# Reshaping a minibinder against a DUF2283 protein

Let us begin with a tyrosine. It sat on a loop of our target, a DUF2283 domain-containing protein from Methanobrevibacter, and both a helix and the tail of the starting 77-residue minibinder leaned against it. Beside it ran strands that mixed acidic and nonpolar side chains.

The target: MKDNSAVDYKYDSSADVLAVKVKRDFSYHETIEMDEGILLDFDVNNVPISLEVLDASKRFNVPKYSLHNLFSFNMNVCVNDDCIKIDVTIGVSIHNKQKDSVLSSLINNYANIPNMETELVTA

The starting binder: NAKEEVIELLEEAIELIEEGTPEAEAEVKEIVKEIKRNQEFVDLIEEDPEVREIAIEAVQKYYEKYGKYLGLWVVDN

Computed backbone of the complex, before any changes:
Amino acid sequence: MKDNSAVDYKYDSSADVLAVKVKRDFSYHETIEMDEGILLDFDVNNVPISLEVLDASKRFNVPKYSLHNLFSFNMNVCVNDDCIKIDVTIGVSIHNKQKDSVLSSLINNYANIPNMETELVTA
Amino acid sequence: NAKEEVIELLEEAIELIEEGTPEAEAEVKEIVKEIKRNQEFVDLIEEDPEVREIAIEAVQKYYEKYGKYLGLWVVDN
Repeated sequence: MKDNSAVDYKYDSSADVLAVKVKRDFSYHETIEMDEGILLDFDVNNVPISLEVLDASKRFNVPKYSLHNLFSFNMNVCVNDDCIKIDVTIGVSIHNKQKDSVLSSLINNYANIPNMETELVTA
Repeated sequence: NAKEEVIELLEEAIELIEEGTPEAEAEVKEIVKEIKRNQEFVDLIEEDPEVREIAIEAVQKYYEKYGKYLGLWVVDN
């Protein structure tokens, strides 16, 4: 587990897309479609490196303006023989109150990603 | 050169998107993987205005045709 990993994020309010990518260099390998609007990218070592969420304001159930300035982003990724699961928590500010919003997705491991469990705590 | 190469890949993807079949969609996804696996192509999409404009067109057309996001890491504020 790497405690010093950092991400950059961008939010496109016109497209309602939240894009998160690690700040370090990586060698992209594959994209997993967790849902029709949730894309998870892995590097050649099966380390998650990018998350893109379409319809982000709707999926996180937060107003679009709150997505421009996240307090925090955390993603837990678990892969076993049968499934790929993600749990994403973002911290946002709504009317001067801090709120956590959670997005979870679980799919069959159709791409046969090797078993892993990682608690990715990113800045 | 890499610029001509990535433009050709993006233009091929746009043609396939316009076909709009499930088979063409699968080919588009393979093109995207080829692009994302080549750091020179990724850098050109990020830094070269001509390449970036074509990539944005592909993302927009893919959304229009399939209702999905084409994950080329092109997000505009």

Every structure and binding outcome here was predicted by computation, and none came from an assay.

That tyrosine was the target's Tyr28, and the binder's Lys36, Arg37 and Trp73 rested on it. Elsewhere, binder Tyr69 lay across the target's Val17, Glu52 and Leu54. Each design made replacements in the best binder so far, which we will call the baseline.

## Arg37Tyr + Tyr69Val

We start with Arg37Tyr + Tyr69Val, which made predicted binding far weaker. Arg37, in helix 2, had packed against the target's Tyr28 and His29 and hydrogen-bonded to the His29 backbone, while Tyr69 had tied the tail loop to the strands. The variant could not be placed reliably, and neither replacement could be blamed alone.

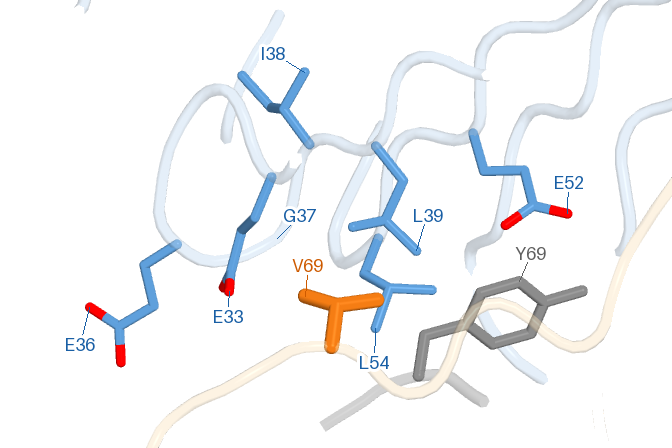
Tyr69Val is shown with the old side chain gray, the new one orange and target residues, including Leu39, Glu52 and Leu54, blue. The close-ups each come from a single predicted structure, whose polar contacts are dashed; some don't hold up in repeat predictions, and the text doesn't count them.

## Lys68Gln

With Lys68Gln, computed binding went down. The loop lysine had only grazed the target's Glu36, whereas glutamine packed against it and made a hydrogen bond. Farther along, though, binder Val75 let go of target Ala19. A new hydrogen bond was evidently no guarantee of progress.

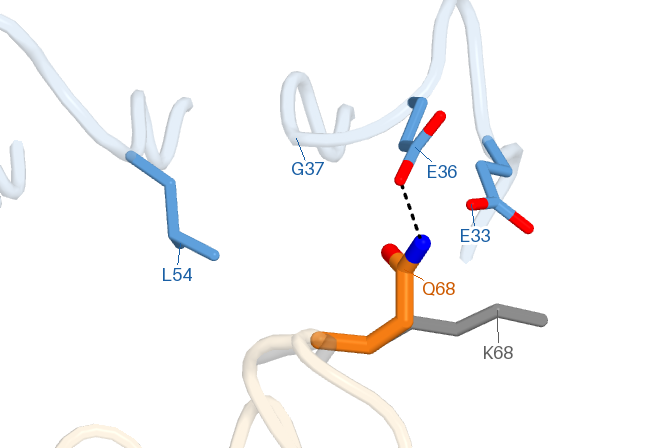
Lys68Gln appears near the target's Glu33 and Glu36.

## Asp76Asn

Asp76Asn left predicted binding about where it was, and the starting binder remained the baseline. Both residues, near the tail's tip, made a backbone hydrogen bond to the target's Asp12, which may be why removing the charge mattered little.

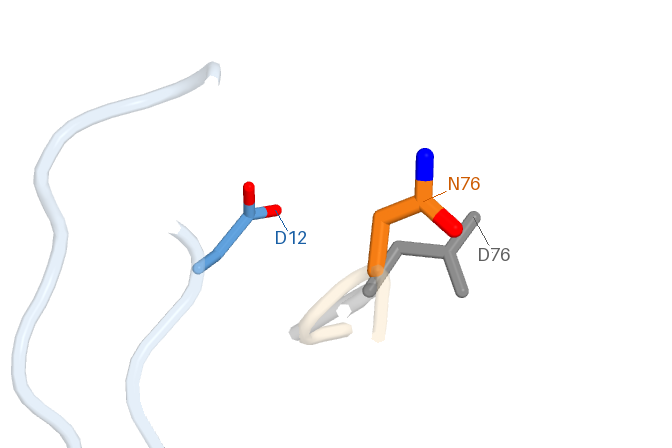
Asp76Asn is drawn beside the target's Asp12.

## Val75Tyr

Predicted binding was stronger with Val75Tyr, and this design became the baseline. The tail's valine had touched the target's Asp12 and Ala19. Tyrosine kept both, reached Val17 and hydrogen-bonded to Glu52. A ring tipped with a hydroxyl plausibly suited this patch, where nonpolar residues lay next to a carboxylate.

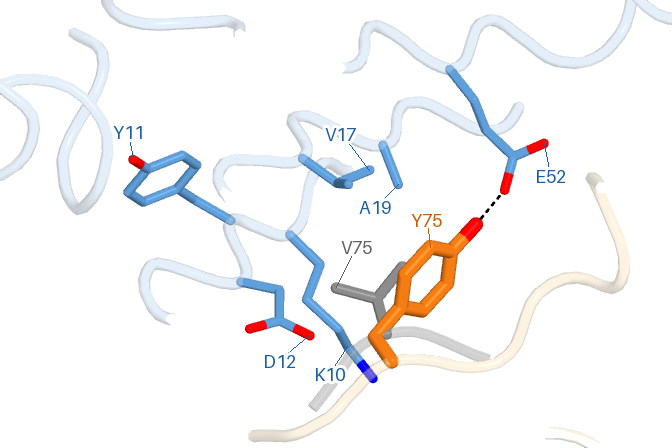
Val75Tyr is shown among the target's Asp12, Val17, Ala19 and Glu52.

## Tyr75Arg

At the same position, Tyr75Arg sent computed binding sharply down. You might have expected arginine to pair with the nearby acids, but it abandoned the tyrosine's contacts and lay against the target's Lys10. Binder Tyr69 also lost its packing with target Leu39 and its hydrogen bond to Glu52. Charge apparently could not stand in for the ring's fit.

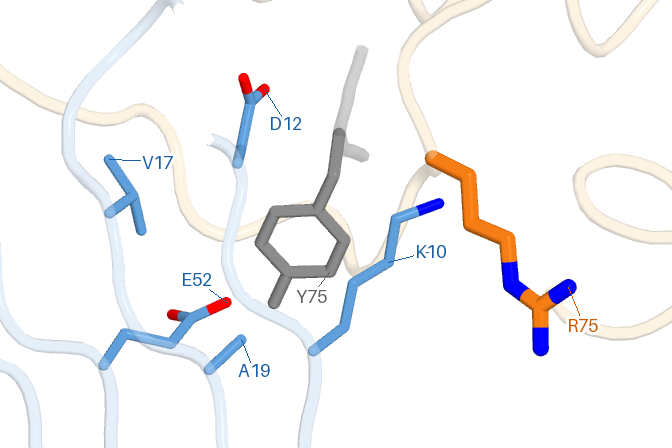
Tyr75Arg appears with the target's Lys10, Asp12 and Glu52.

## Tyr69Leu

Computed binding went up with Tyr69Leu, which joined Tyr75 in the baseline. Leucine covered the target's Val17, Leu39, Glu52 and Leu54 as tyrosine had, without the hydrogen bond to Glu52. That suggested nonpolar fit mattered more here than the hydroxyl. Binder Lys33 and Arg37 also gained salt bridges to target Glu30, although these had appeared in unsuccessful designs too.

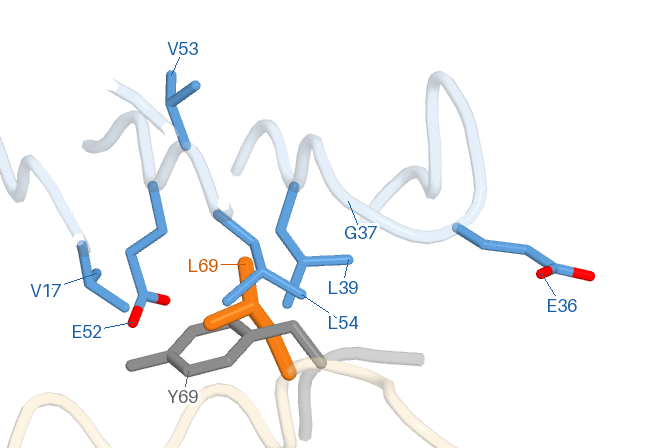
Tyr69Leu is drawn with the target's Val17, Leu39, Glu52 and Leu54.

## Lys33Phe

Over in helix 2, Lys33Phe weakened predicted binding. Lysine had lain against the target's Tyr28 and paired with Glu30, whereas phenylalanine merely brushed Tyr28 and Thr31. Binder Arg37 also lost its His29 packing and Glu30 salt bridge, so the ring may have disturbed its neighbour.

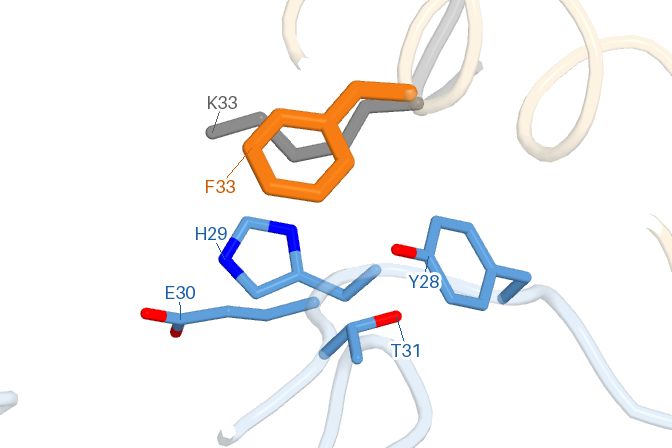
Lys33Phe is shown beside the target's Tyr28, His29, Glu30 and Thr31.

## Lys33Asn

With Lys33Asn, computed binding held about level, and lysine stayed in the baseline. Asparagine hydrogen-bonded to the target's Tyr28, while binder positions 33 and 37 both lost their salt bridges to Glu30. Either the new bond compensated, or those bridges were worth little.

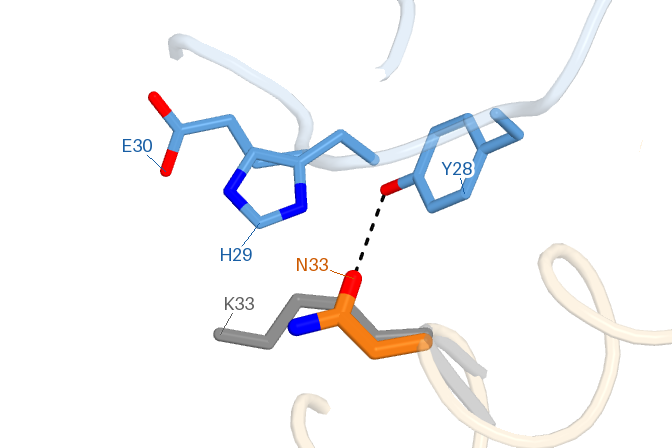
Lys33Asn appears with the target's Tyr28, His29 and Glu30.

## Lys33His

Lys33His brought computed binding down. Histidine still rested on the target's Tyr28 but made no salt bridge to Glu30. Unlike asparagine, it offered no hydrogen bond in exchange, which might account for the difference.

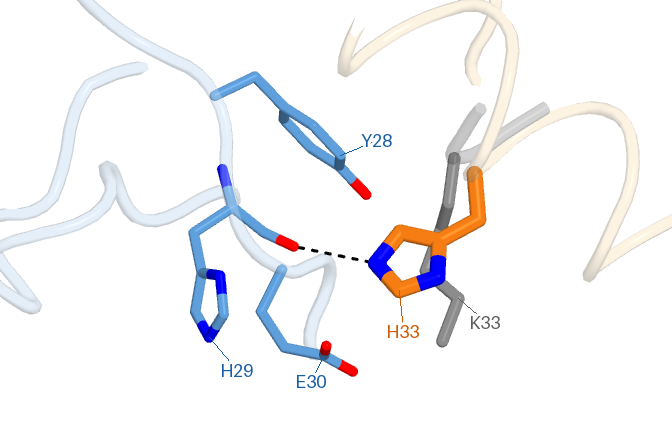
Lys33His is drawn near the target's Tyr28, His29 and Glu30.

## Lys36Tyr

One helical turn along, Lys36Tyr gave much weaker predicted binding. Lysine had laid its chain against the target's Tyr28 and formed a salt bridge with Asp41. No dependable arrangement emerged with tyrosine, probably because a bulky, neutral ring could not do both jobs.

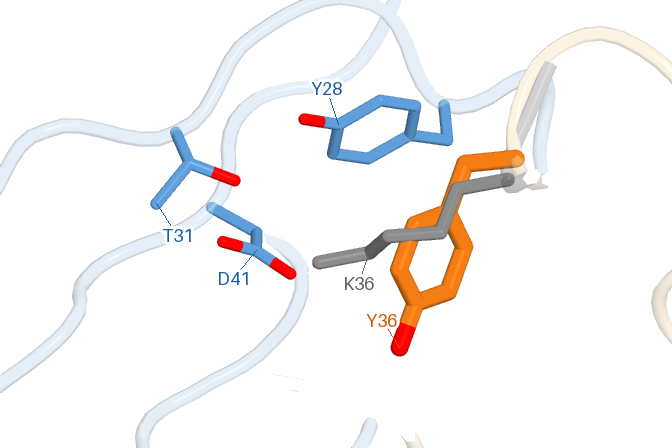
Lys36Tyr, laid onto the earlier design's pose, is shown with the target's Tyr28, Thr31 and Asp41.

## Lys68Arg + Asp76Tyr

Back in the tail, predicted binding was weaker with Lys68Arg + Asp76Tyr. Arginine kept lysine's packing against the target's Glu36 and added a salt bridge, while Tyr76 gave up the backbone bond to Asp12 and found no lasting partner. Binder Trp73 moved from the target's Lys21, Phe26 and Tyr28 to Lys10 and Asp12, and binder Glu46 paired with Lys21. The effects of the two replacements could not be separated.

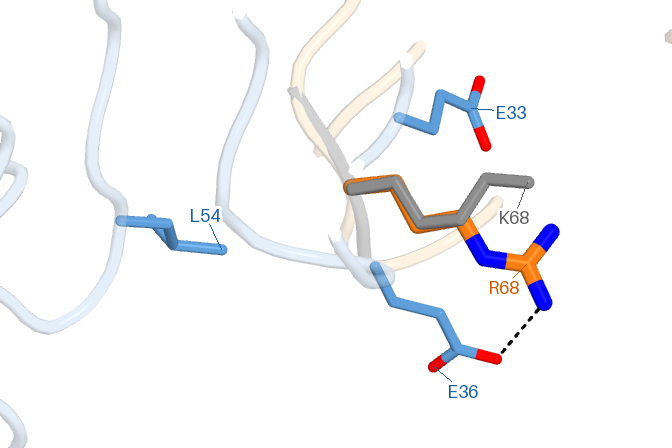
Lys68Arg appears with the target's Glu33, Glu36 and Leu54.

## Tyr63Arg + Asp76Leu

Tyr63Arg + Asp76Leu raised computed binding, and both entered the baseline. In helix 4, arginine kept tyrosine's contact with the target's Leu54 and also reached Ala15. Leu76 lost the backbone bond to Asp12 and made no persistent contact.

Again binder Trp73 left the target's Lys21, Phe26 and Tyr28 for Asp12, and binder Glu46 paired with Lys21. Because the previous design shared those changes, they hardly explained the gain by themselves. Broader packing, including binder Leu69 reaching target Val53, may have helped, but neither replacement could take sole credit.

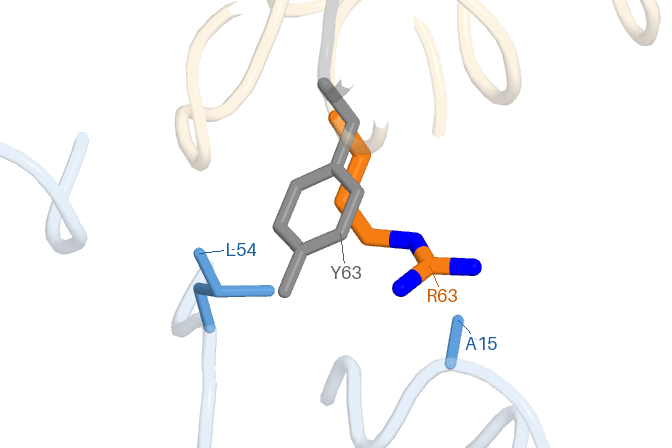
Tyr63Arg is drawn beside the target's Ala15 and Leu54.

## Lys36Ile

Computed binding fell steeply with Lys36Ile. Where lysine had engaged the target's Tyr28 and Asp41, isoleucine left the binder with no trustworthy placement. Both an aromatic and a branched nonpolar residue had now fared badly here, pointing to a need for lysine's reach and charge.

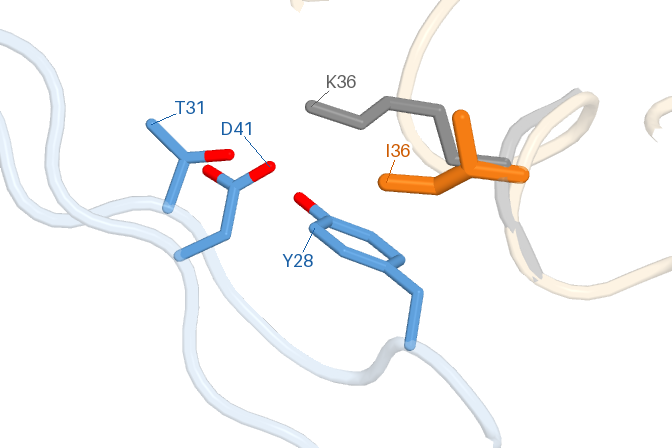
Lys36Ile, laid onto the earlier design's pose, appears with the target's Tyr28, Thr31 and Asp41.

## Leu70Ser

Leu70Ser made predicted binding weaker. Both residues only skimmed the target's Leu39, so direct contacts did not explain it. Binder Val74 lost a backbone hydrogen bond to target Lys21, hinting that leucine helped hold the tail in shape.

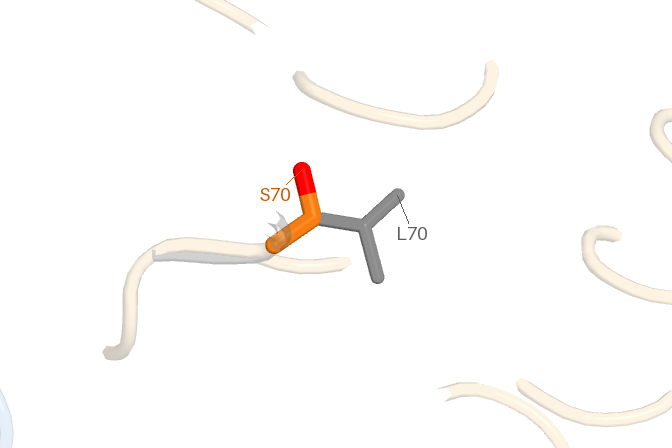
Leu70Ser is shown with no target residue close enough to draw.

## Gly71Phe

Next door, Gly71Phe drove computed binding far down. Glycine had made glancing contact with the target's Leu39 and Glu52. Phenylalanine settled against Thr31, and binder Leu69 came away from target Gly37, Val53 and Leu54. New hydrogen bonds elsewhere apparently could not repay that loss.

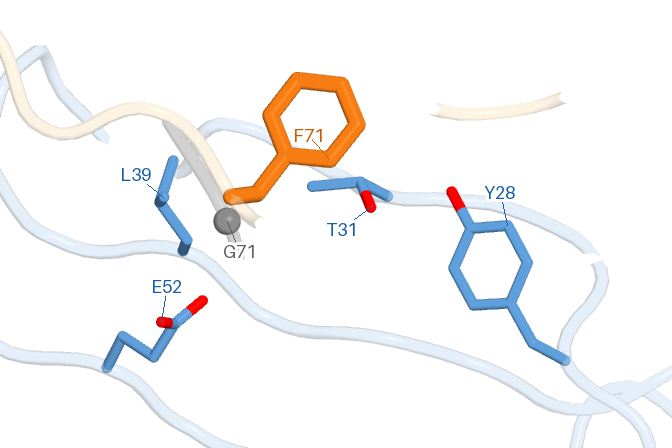
Gly71Phe is drawn among the target's Tyr28, Thr31, Leu39 and Glu52.

## Lys33Arg

Predicted binding was essentially unchanged by Lys33Arg, so the baseline stood. Arginine preserved the salt bridge to the target's Glu30, though not the packing against Tyr28. One long, positive side chain seemed to serve about as well as the other.

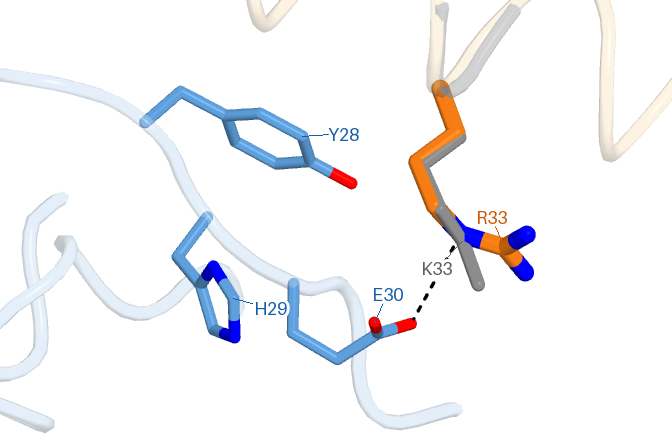
Lys33Arg appears beside the target's Tyr28, His29 and Glu30.

## Gly71Lys

With Gly71Lys, predicted binding was far weaker. Lysine formed salt bridges to the target's Asp41 and Glu52, which glycine could never do. But the binder shifted, and its Lys29, Glu46 and Arg63 lost their respective contacts with target Glu33, Lys21 and Ala15. The loop probably depended on glycine's small size or backbone freedom.

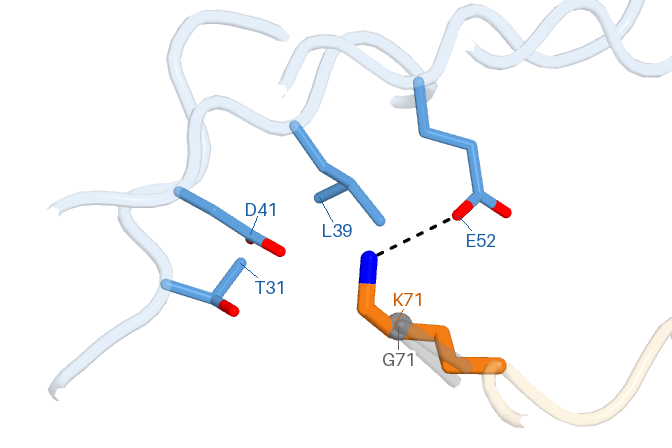
Gly71Lys is shown with the target's Thr31, Leu39, Asp41 and Glu52.

## Tyr63Arg + Tyr69Leu + Val75Tyr + Asp76Leu

The best design carried these four replacements. Its predicted binding was far stronger than the starting binder's, and its interface was modelled with confidence.

Its sequence: NAKEEVIELLEEAIELIEEGTPEAEAEVKEIVKEIKRNQEFVDLIEEDPEVREIAIEAVQKYREKYGKLLGLWVYLN

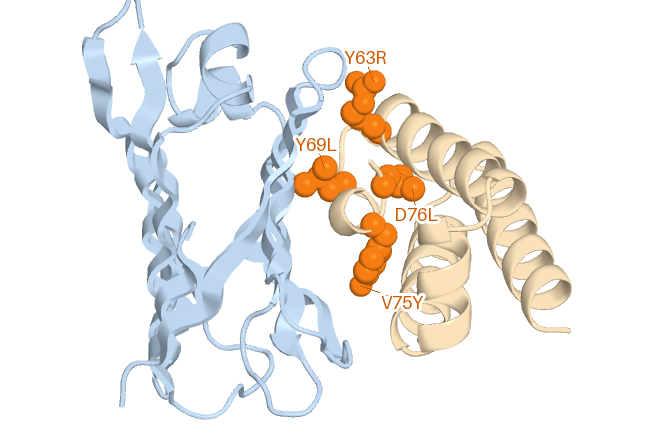
The whole final complex is shown with the target pale blue, the binder pale orange and the side chains that differ from the start as orange spheres.

So what did this target want? On the binder's helix 2, the predictions favored lysine at 36, against target Tyr28 and Asp41, with Arg37 alongside. Position 33 accepted lysine, arginine or asparagine better than a ring. Binder Lys29 and Glu46 supplied salt bridges to target Glu33 and Lys21.

In the tail, the predictions favored leucine at 69, over the target's Val17, Leu39 and Leu54, followed by Leu70 and Gly71. Binder Leu72, Trp73 and Val74 made backbone hydrogen bonds to target Glu52, with the tryptophan and valine covering the strands. Tyrosine was preferred at 75 when tested, although Trp73 and Val74 held its former partners in the final model. Arg63 and Leu76 were supported only as a pair.

Above all, the predictions argued against hydrophobic replacements at 36, large side chains at 71 and arginine at 75, and against gaining a salt bridge at the expense of the surrounding fit.